# Fitting an antibody Fv to a DUF433 protein

The binder covered a largely helical surface, rich in charged and polar side chains, on a DUF433 domain-containing protein from the Terrabacteria group. All structures and binding effects here were computed, not measured, and could be mistaken.

Target sequence, possibly one domain of the protein: MTLTVVAETAPLRENDGVMLVGNTRVPLDTVITVFNQGMTAEEIVCRYPSLNLADVYGTISFYLNHQEEVEIYLEKRRRQSQEIRVMNQTRFDSKVLRDRLLARKTDY

Starting antibody: VH: EVQLQQSGAELVRPGASVKLSCTASGFTITGFLIHWVKQRPEQGLEWIGRIFPKLSSARYAPKFQDKATITADTSSNTAYLQLSSLTSEDTAVYYCTRFYEDYYLLDAYWGQGTTLTVSS VL: DIQMTQTTSSLSASLGDRVTISCRASQDVKYNLNWYQQKPDGTVKLLIYYADYLQSGVPSRFSGSGSGTDYSLTISNLEQEDIATYFCQQAYRAPFTFGGGTKLEIK

The two are predicted to dock like this:
Amino acid sequence: MTLTVVAETAPLRENDGVMLVGNTRVPLDTVITVFNQGMTAEEIVCRYPSLNLADVYGTISFYLNHQEEVEIYLEKRRRQSQEIRVMNQTRFDSKVLRDRLLARKTDY
Amino acid sequence: EVQLQQSGAELVRPGASVKLSCTASGFTITGFLIHWVKQRPEQGLEWIGRIFPKLSSARYAPKFQDKATITADTSSNTAYLQLSSLTSEDTAVYYCTRFYEDYYLLDAYWGQGTTLTVSS
Amino acid sequence: DIQMTQTTSSLSASLGDRVTISCRASQDVKYNLNWYQQKPDGTVKLLIYYADYLQSGVPSRFSGSGSGTDYSLTISNLEQEDIATYFCQQAYRAPFTFGGGTKLEIK
Repeated sequence: MTLTVVAETAPLRENDGVMLVGNTRVPLDTVITVFNQGMTAEEIVCRYPSLNLADVYGTISFYLNHQEEVEIYLEKRRRQSQEIRVMNQTRFDSKVLRDRLLARKTDY
Repeated sequence: EVQLQQSGAELVRPGASVKLSCTASGFTITGFLIHWVKQRPEQGLEWIGRIFPKLSSARYAPKFQDKATITADTSSNTAYLQLSSLTSEDTAVYYCTRFYEDYYLLDAYWGQGTTLTVSS
Repeated sequence: DIQMTQTTSSLSASLGDRVTISCRASQDVKYNLNWYQQKPDGTVKLLIYYADYLQSGVPSRFSGSGSGTDYSLTISNLEQEDIATYFCQQAYRAPFTFGGGTKLEIK
């Protein structure tokens, strides 16, 4: 039996404008950010145990092959996050905001 | 409250080795990158490397590949920087730090620094 | 390696002034640019991360800006406690590198 080479679909899904990795709640943003900061795929899976290693490598491969497109997406996500931070820093207690953001993180 | 508490000042001779420690409180180092940074007055800050303690996986800047060994002991919540074959170039303040991580407002924390003096 | 350059090594200003400290990278760091404050006693604190996000607990008179290879830290309404050395750092690719620092003094 000869190995058949097929194109694999990137392990990404969209939920309300946010790209998520595999069947998890871990955003594409998270994986690419820590990859660029020097984490290996194995360390990423160790930090985010809901991810599987194949999906992490598939996500990194997609990024490396589509860098411009992914960077545009990440910039849009950054603008959205920055808008929320500025609003909350001027209107809400920073402790309350930090607690809510940490609670969202534990869902991953 | 998160803190990184570093070991005290060291005075050592050229050619020796030294092992600096960095003990965390307020968080468990196992799942975080712990970084080491060298500071000399005229050369600013230089990144030495980092460890991911859960996997004992360390990475180094090329300049420090043959100088530094970074380890961790998760049971004592402590990271270590070992420097070998010391010369006057190794005289510096050494910081351990948990760098900022972008996506969940995880604060950066720096140890207080350890002064190493290499003198004959 | 990505080189980080802060061309101004030392800066003198008066209380209440607005100052801007520049940082240039040798290649695009994709907003992975942090600013640190080092007080004279050696204490280091993060001020700005991801180019323009203000760290929690940092006064709003600090702000960051820039993109690509060119980034800036702005301190408005300078106060006595702002006497420090300010470092930029790229966190885009290991080895993570720092600018040479800008020492801020109050006249």

Numbering is sequential along each chain. HC and LC mark the antibody's heavy and light chains; residues without either label belong to the target. Each round made replacements in the template, the best design so far.

## Round 1

With HC p.Leu33Tyr and HC p.Leu55Tyr, engagement with the target likely faded. HC Tyr33 kept the packing on Met39 and added a hydrogen bond to Glu43, while HC Tyr55 exchanged contact with Cys46 for Glu42. HC Arg50 lost its salt bridge to Glu43, so the larger rings may have disturbed an existing charge pair. Neither was kept.

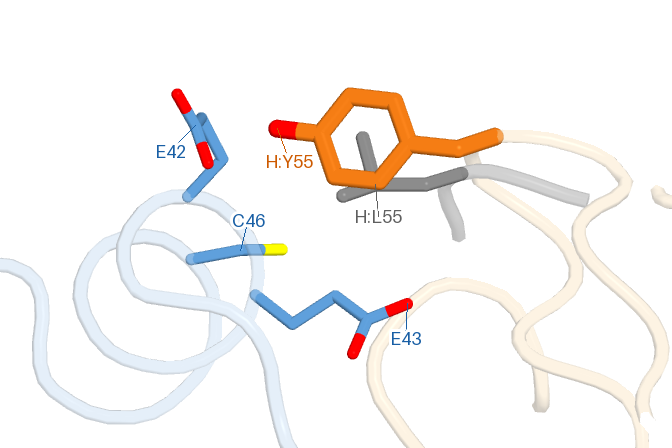
HC p.Leu55Tyr is shown beside Glu42, Glu43 and Cys46, with the old side chain gray, the new one orange and target residues blue. The close-ups each come from a single predicted structure, whose polar contacts are dashed; some don't hold up in repeat predictions, and the text doesn't count them.

## Round 2

With HC p.Arg59Ser and LC p.Tyr92Gln in place, predicted binding was about the same as for the template. HC Arg59 had only grazed Gly38 and Thr40, so serine had little to lose. LC Gln92 gave up the tyrosine's packing on Asn36, perhaps offset by new contacts from the third HC binding loop, CDR-H3. The template stood.

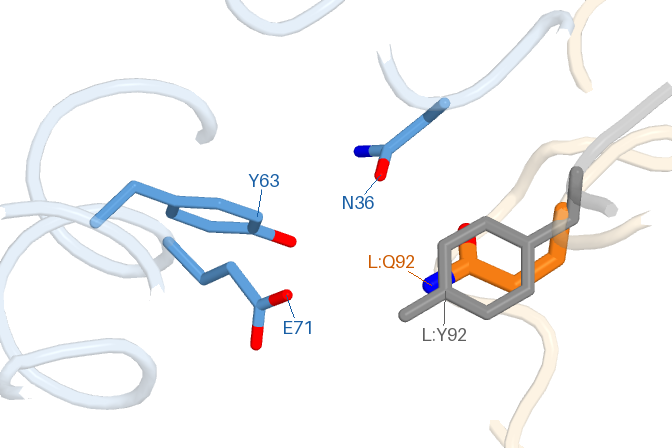
LC p.Tyr92Gln is shown with Asn36, Tyr63 and Glu71.

## Round 3

Following HC p.Phe32Tyr and HC p.Leu33Phe, the modelled complex was about equally stable. HC Tyr32 lost a marginal contact with Arg47, while HC Phe33 packed against Glu43 as well as Met39. The antibody shifted, gaining some contacts and losing others, and the pair was set aside.

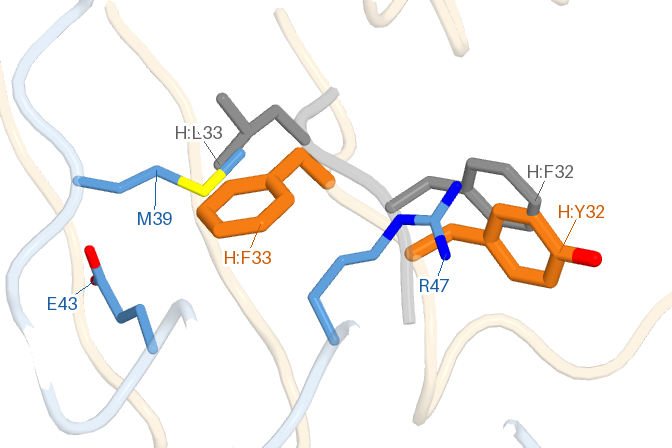
HC p.Leu33Phe and HC p.Phe32Tyr are shown with Met39, Glu43 and Arg47.

## Round 4

HC p.Glu101Ile and LC p.Arg93His together neither helped nor hurt predicted binding. The uncharged HC Ile101 traded a salt bridge with Arg47 for packing on Gln37, and LC His93 preserved the hydrogen bond to Asn36. New contacts from HC Tyr100 and HC Asp102 may have compensated for the lost charge pair. The template was unchanged.

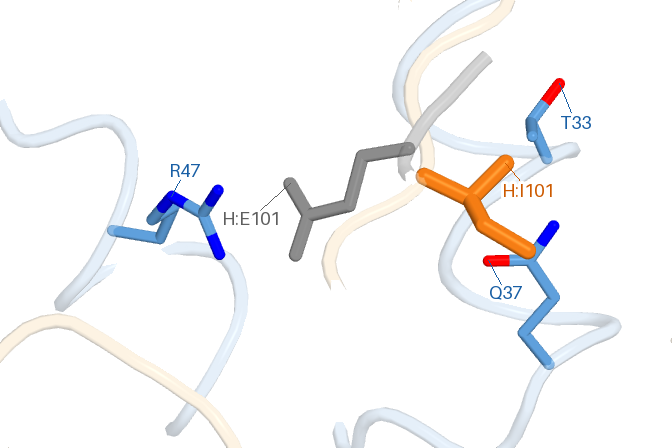
HC p.Glu101Ile is shown with Thr33, Gln37 and Arg47.

## Round 5

With HC p.Tyr103Gly and LC p.Lys30Arg, engagement likely intensified. LC Lys30 had merely rested against Glu71, whereas arginine formed salt bridges with Glu68, Glu71 and Glu75. Its broad guanidinium group can engage several carboxylates, a plausible match for this acidic stretch of helix.

HC Tyr103 had made little contact, and glycine may have let CDR-H3 settle: the HC Asp102 backbone gained a hydrogen bond to Thr30. Salt bridges from HC Glu101 to Arg47 and from LC Asp52 to Arg78 were lost. The two replacements' contributions could not be separated, and both entered the template.

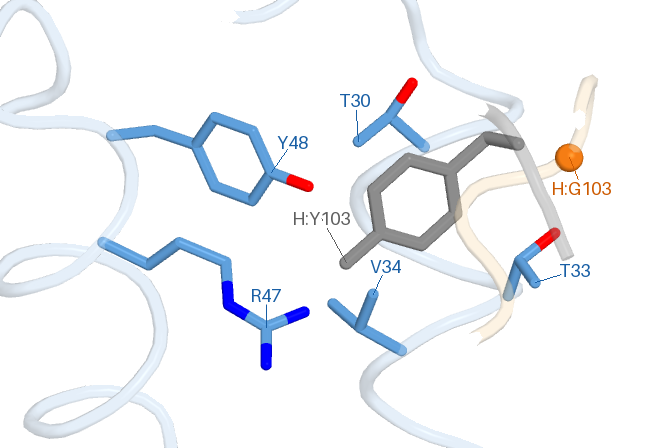
HC p.Tyr103Gly is shown with Thr30, Thr33, Val34, Arg47 and Tyr48.

## Round 6

With LC p.Tyr49Leu and LC p.Tyr53Ala in place, predicted binding was weaker than for the template. LC Tyr49 had only brushed Arg85, but LC Tyr53 had hydrogen-bonded to the Arg78 backbone and packed on Gln82 and Arg85. Alanine was too short to do either, which probably contributed to the decline. Both tyrosines stayed.

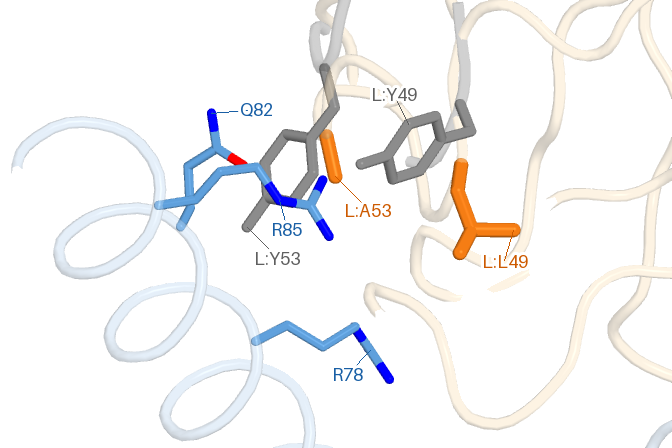
LC p.Tyr53Ala and LC p.Tyr49Leu are shown with Arg78, Gln82 and Arg85.

## Round 7

Following HC p.Glu101Leu and HC p.Tyr104Asp, the complex was predicted to be less stable. HC Leu101 still packed on Thr33 but lacked the salt bridge that glutamate had by then formed with Arg78. HC Asp104 lost the tyrosine's packing on Pro27 and its hydrogen bonds to Arg77 and Arg85. The antibody also moved, which further obscured the cause. Both were discarded.

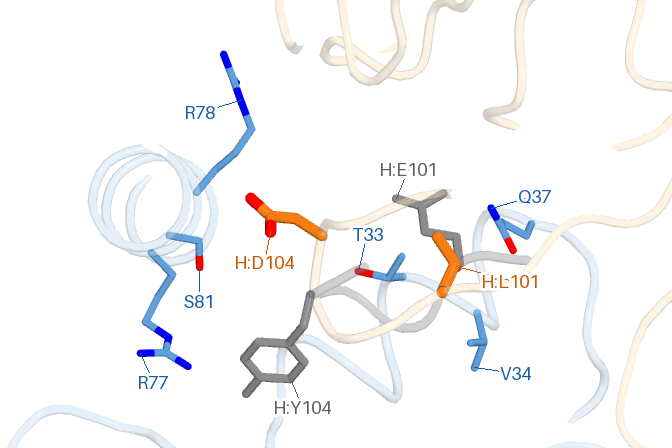
HC p.Tyr104Asp and HC p.Glu101Leu are shown with Thr33, Gln37, Arg77 and Arg78, the old binder laid onto the new pose.

## Round 8

HC p.Leu55Lys neither helped nor hurt computed binding. Lysine preserved the packing on Glu43 and Cys46 and reached Glu42, but formed no salt bridge with either glutamate. Its aliphatic stem apparently stood in for leucine, which was retained.

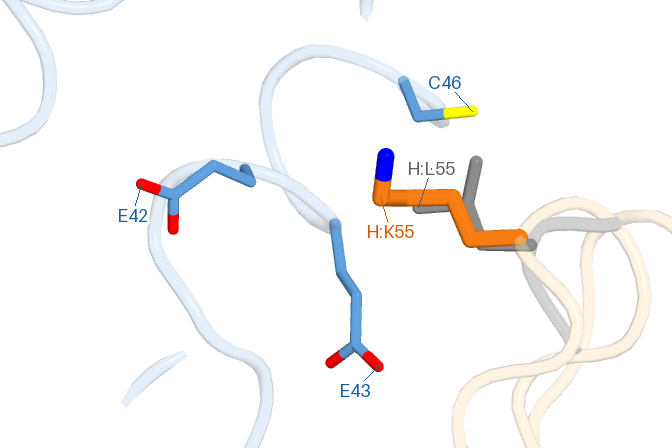
HC p.Leu55Lys is shown with Glu42, Glu43 and Cys46.

## Round 9

With HC p.Tyr104Gly and LC p.Arg30Lys, engagement likely faded. HC Gly104 made none of the tyrosine's contacts, and LC Lys30 paired with Glu71 alone, releasing Glu68 and Glu75. Either loss could have explained the result, and the template stood.

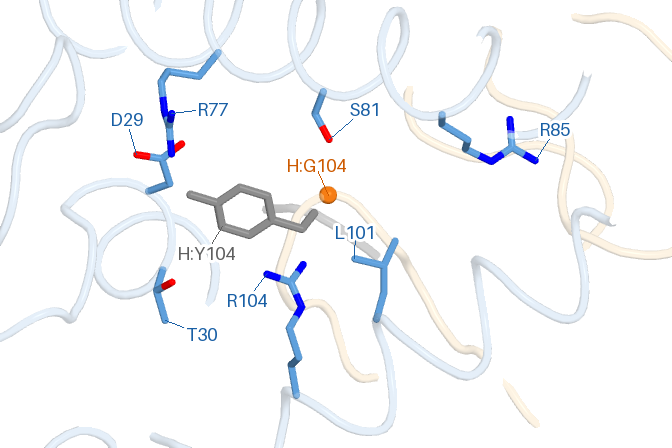
HC p.Tyr104Gly is shown with Asp29, Thr30, Arg77, Ser81 and Arg85.

## Round 10

With LC p.Tyr53Arg and LC p.Phe96Leu in place, predicted binding was stronger than for the template. LC Arg53 kept the hydrogen bond to the Arg78 backbone and added one to Gln82. Its reach and hydrogen-bond donors may have outweighed repulsion from nearby Arg78 and Arg85. LC Leu96 largely withdrew from Gln37, so its contacts suggested no benefit. Neither was tested alone, and both were carried forward.

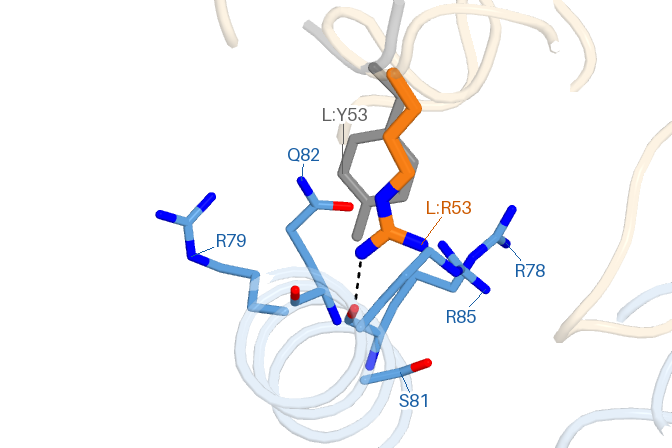
LC p.Tyr53Arg is shown with Arg78, Arg79, Ser81, Gln82 and Arg85.

## Round 11

Following LC p.Arg30Tyr and LC p.Ala94Phe, the modelled complex was far less stable. LC Tyr30 packed on Glu68 and Glu71 but had no charge to sustain the salt bridges. LC Ala94 had lain against Gln37, its backbone hydrogen-bonded to that of Asn36; phenylalanine lost both interactions and touched Gly38 instead. Lost charge pairing and excess bulk may both have mattered. The pair was rejected.

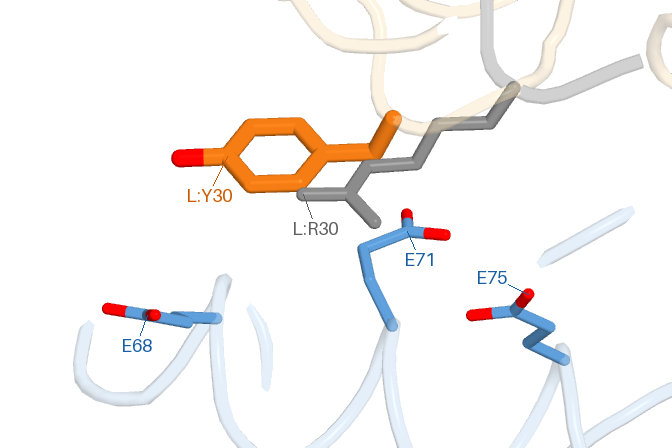
LC p.Arg30Tyr is shown with Glu68, Glu71 and Glu75.

## Round 12

HC p.Leu55Tyr combined with HC p.Arg59Gln hurt predicted binding. HC Tyr55 kept leucine's contacts and added Glu42, while HC Gln59 preserved a hydrogen bond to the Gly38 backbone. These local contacts did not explain the decline, although farther away HC Phe99 left Gln37 and HC Tyr104 released Arg77. Neither replacement was adopted.

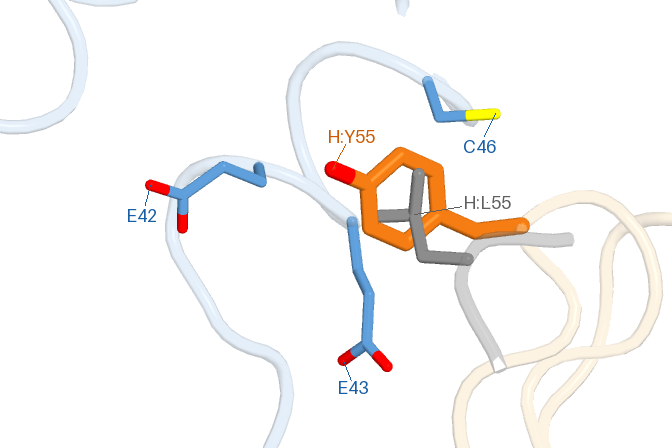
HC p.Leu55Tyr is shown with Glu42, Glu43 and Cys46.

## Round 13

The HC p.Glu101Asp variant's engagement likely intensified. Aspartate, one methylene shorter, kept the salt bridge with Arg78 and the packing on Thr33 while adding contact with Gln37. HC Tyr104 also reached Asp29, and LC Arg53 no longer lay close to Arg85. The shorter acid seemingly allowed a snugger fit without sacrificing charge, and it joined the template.

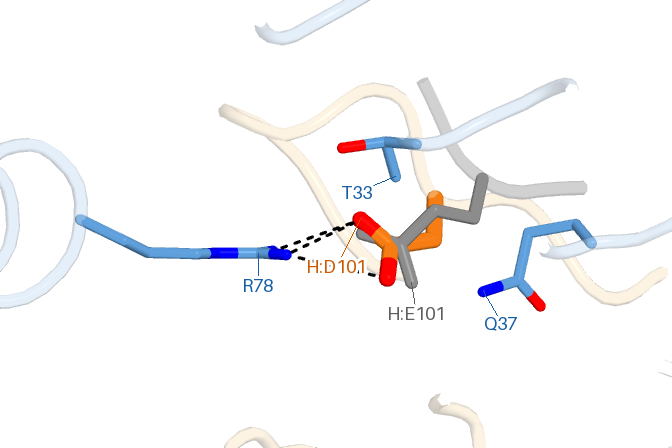
HC p.Glu101Asp is shown with Thr33, Gln37 and Arg78.

## Round 14

With LC p.Arg93Asn in place, predicted binding was about the same as for the template. Asparagine lost the hydrogen bonds to Asn36 and Tyr63 and the salt bridge with Glu71. Those interactions evidently added little net benefit in the model, though arginine stayed.

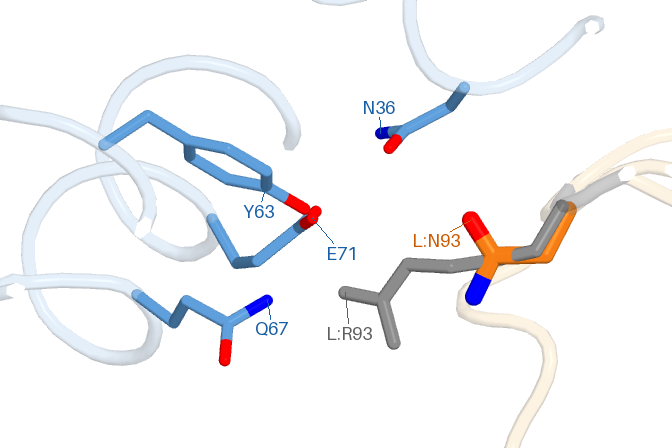
LC p.Arg93Asn is shown with Asn36, Tyr63, Gln67 and Glu71.

## Round 15

Following HC p.Ser57Ala, the complex was expected to be about equally stable. Removing the hydroxyl ended a hydrogen bond to Glu43, perhaps balanced by a new one from HC Asp101 to Gln37. Serine was retained.

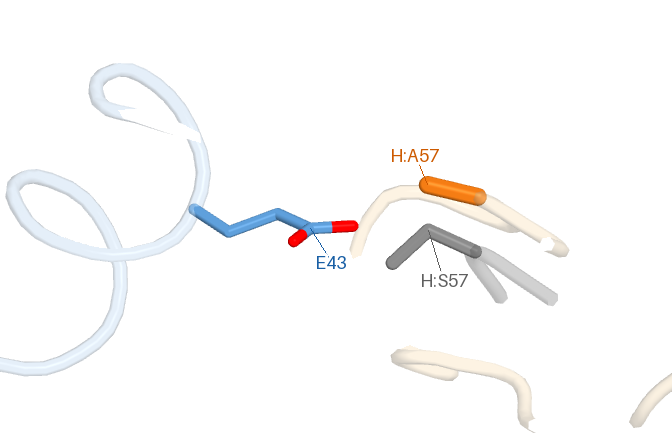
HC p.Ser57Ala is shown with Glu43.

## The final design

The best design came from round 13 and carried HC p.Glu101Asp, HC p.Tyr103Gly, LC p.Lys30Arg, LC p.Tyr53Arg and LC p.Phe96Leu. It was predicted to bind far better than the starting antibody, with a confidently modelled interface.

Final sequence: VH: EVQLQQSGAELVRPGASVKLSCTASGFTITGFLIHWVKQRPEQGLEWIGRIFPKLSSARYAPKFQDKATITADTSSNTAYLQLSSLTSEDTAVYYCTRFYDDGYLLDAYWGQGTTLTVSS VL: DIQMTQTTSSLSASLGDRVTISCRASQDVRYNLNWYQQKPDGTVKLLIYYADRLQSGVPSRFSGSGSGTDYSLTISNLEQEDIATYFCQQAYRAPLTFGGGTKLEIK

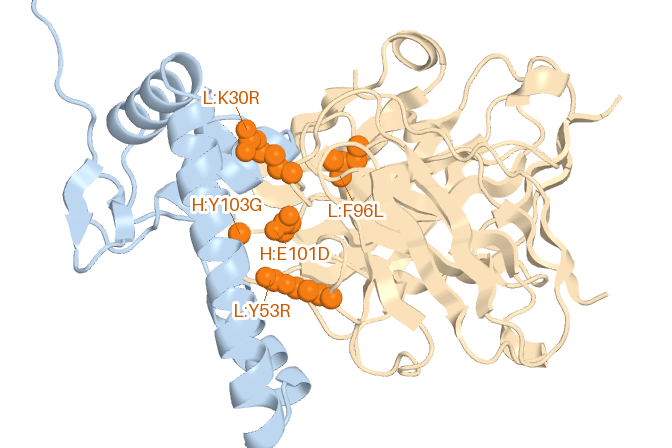
The whole final complex is shown with the target pale blue, the binder pale orange and the side chains that differ from the start as orange spheres.

## What the target wanted

The predictions favored a short acid at HC 101, against Thr33, Gln37 and Arg78, the only gain traced to a single replacement. Paired replacements suggested arginine at LC 30 for the acidic helix, a long hydrogen-bond donor at LC 53 for Gln82 and the Arg78 backbone, tyrosine at HC 104 near Pro27 and Arg77, and a small residue at LC 94 beside Asn36. Glycine at HC 103 and leucine at LC 96 accompanied gains. HC Arg50 and HC Phe52, never varied, held the patch around Met39 and Glu43, while HC 57 and LC 93 tolerated losing their polar contacts.

The predictions disfavored designs that shortened HC 104 or LC 53, removed arginine from LC 30, or placed tyrosine at HC 55, although each of these came with a second replacement. The combination most to be avoided was aromatic rings at both LC 30 and LC 94.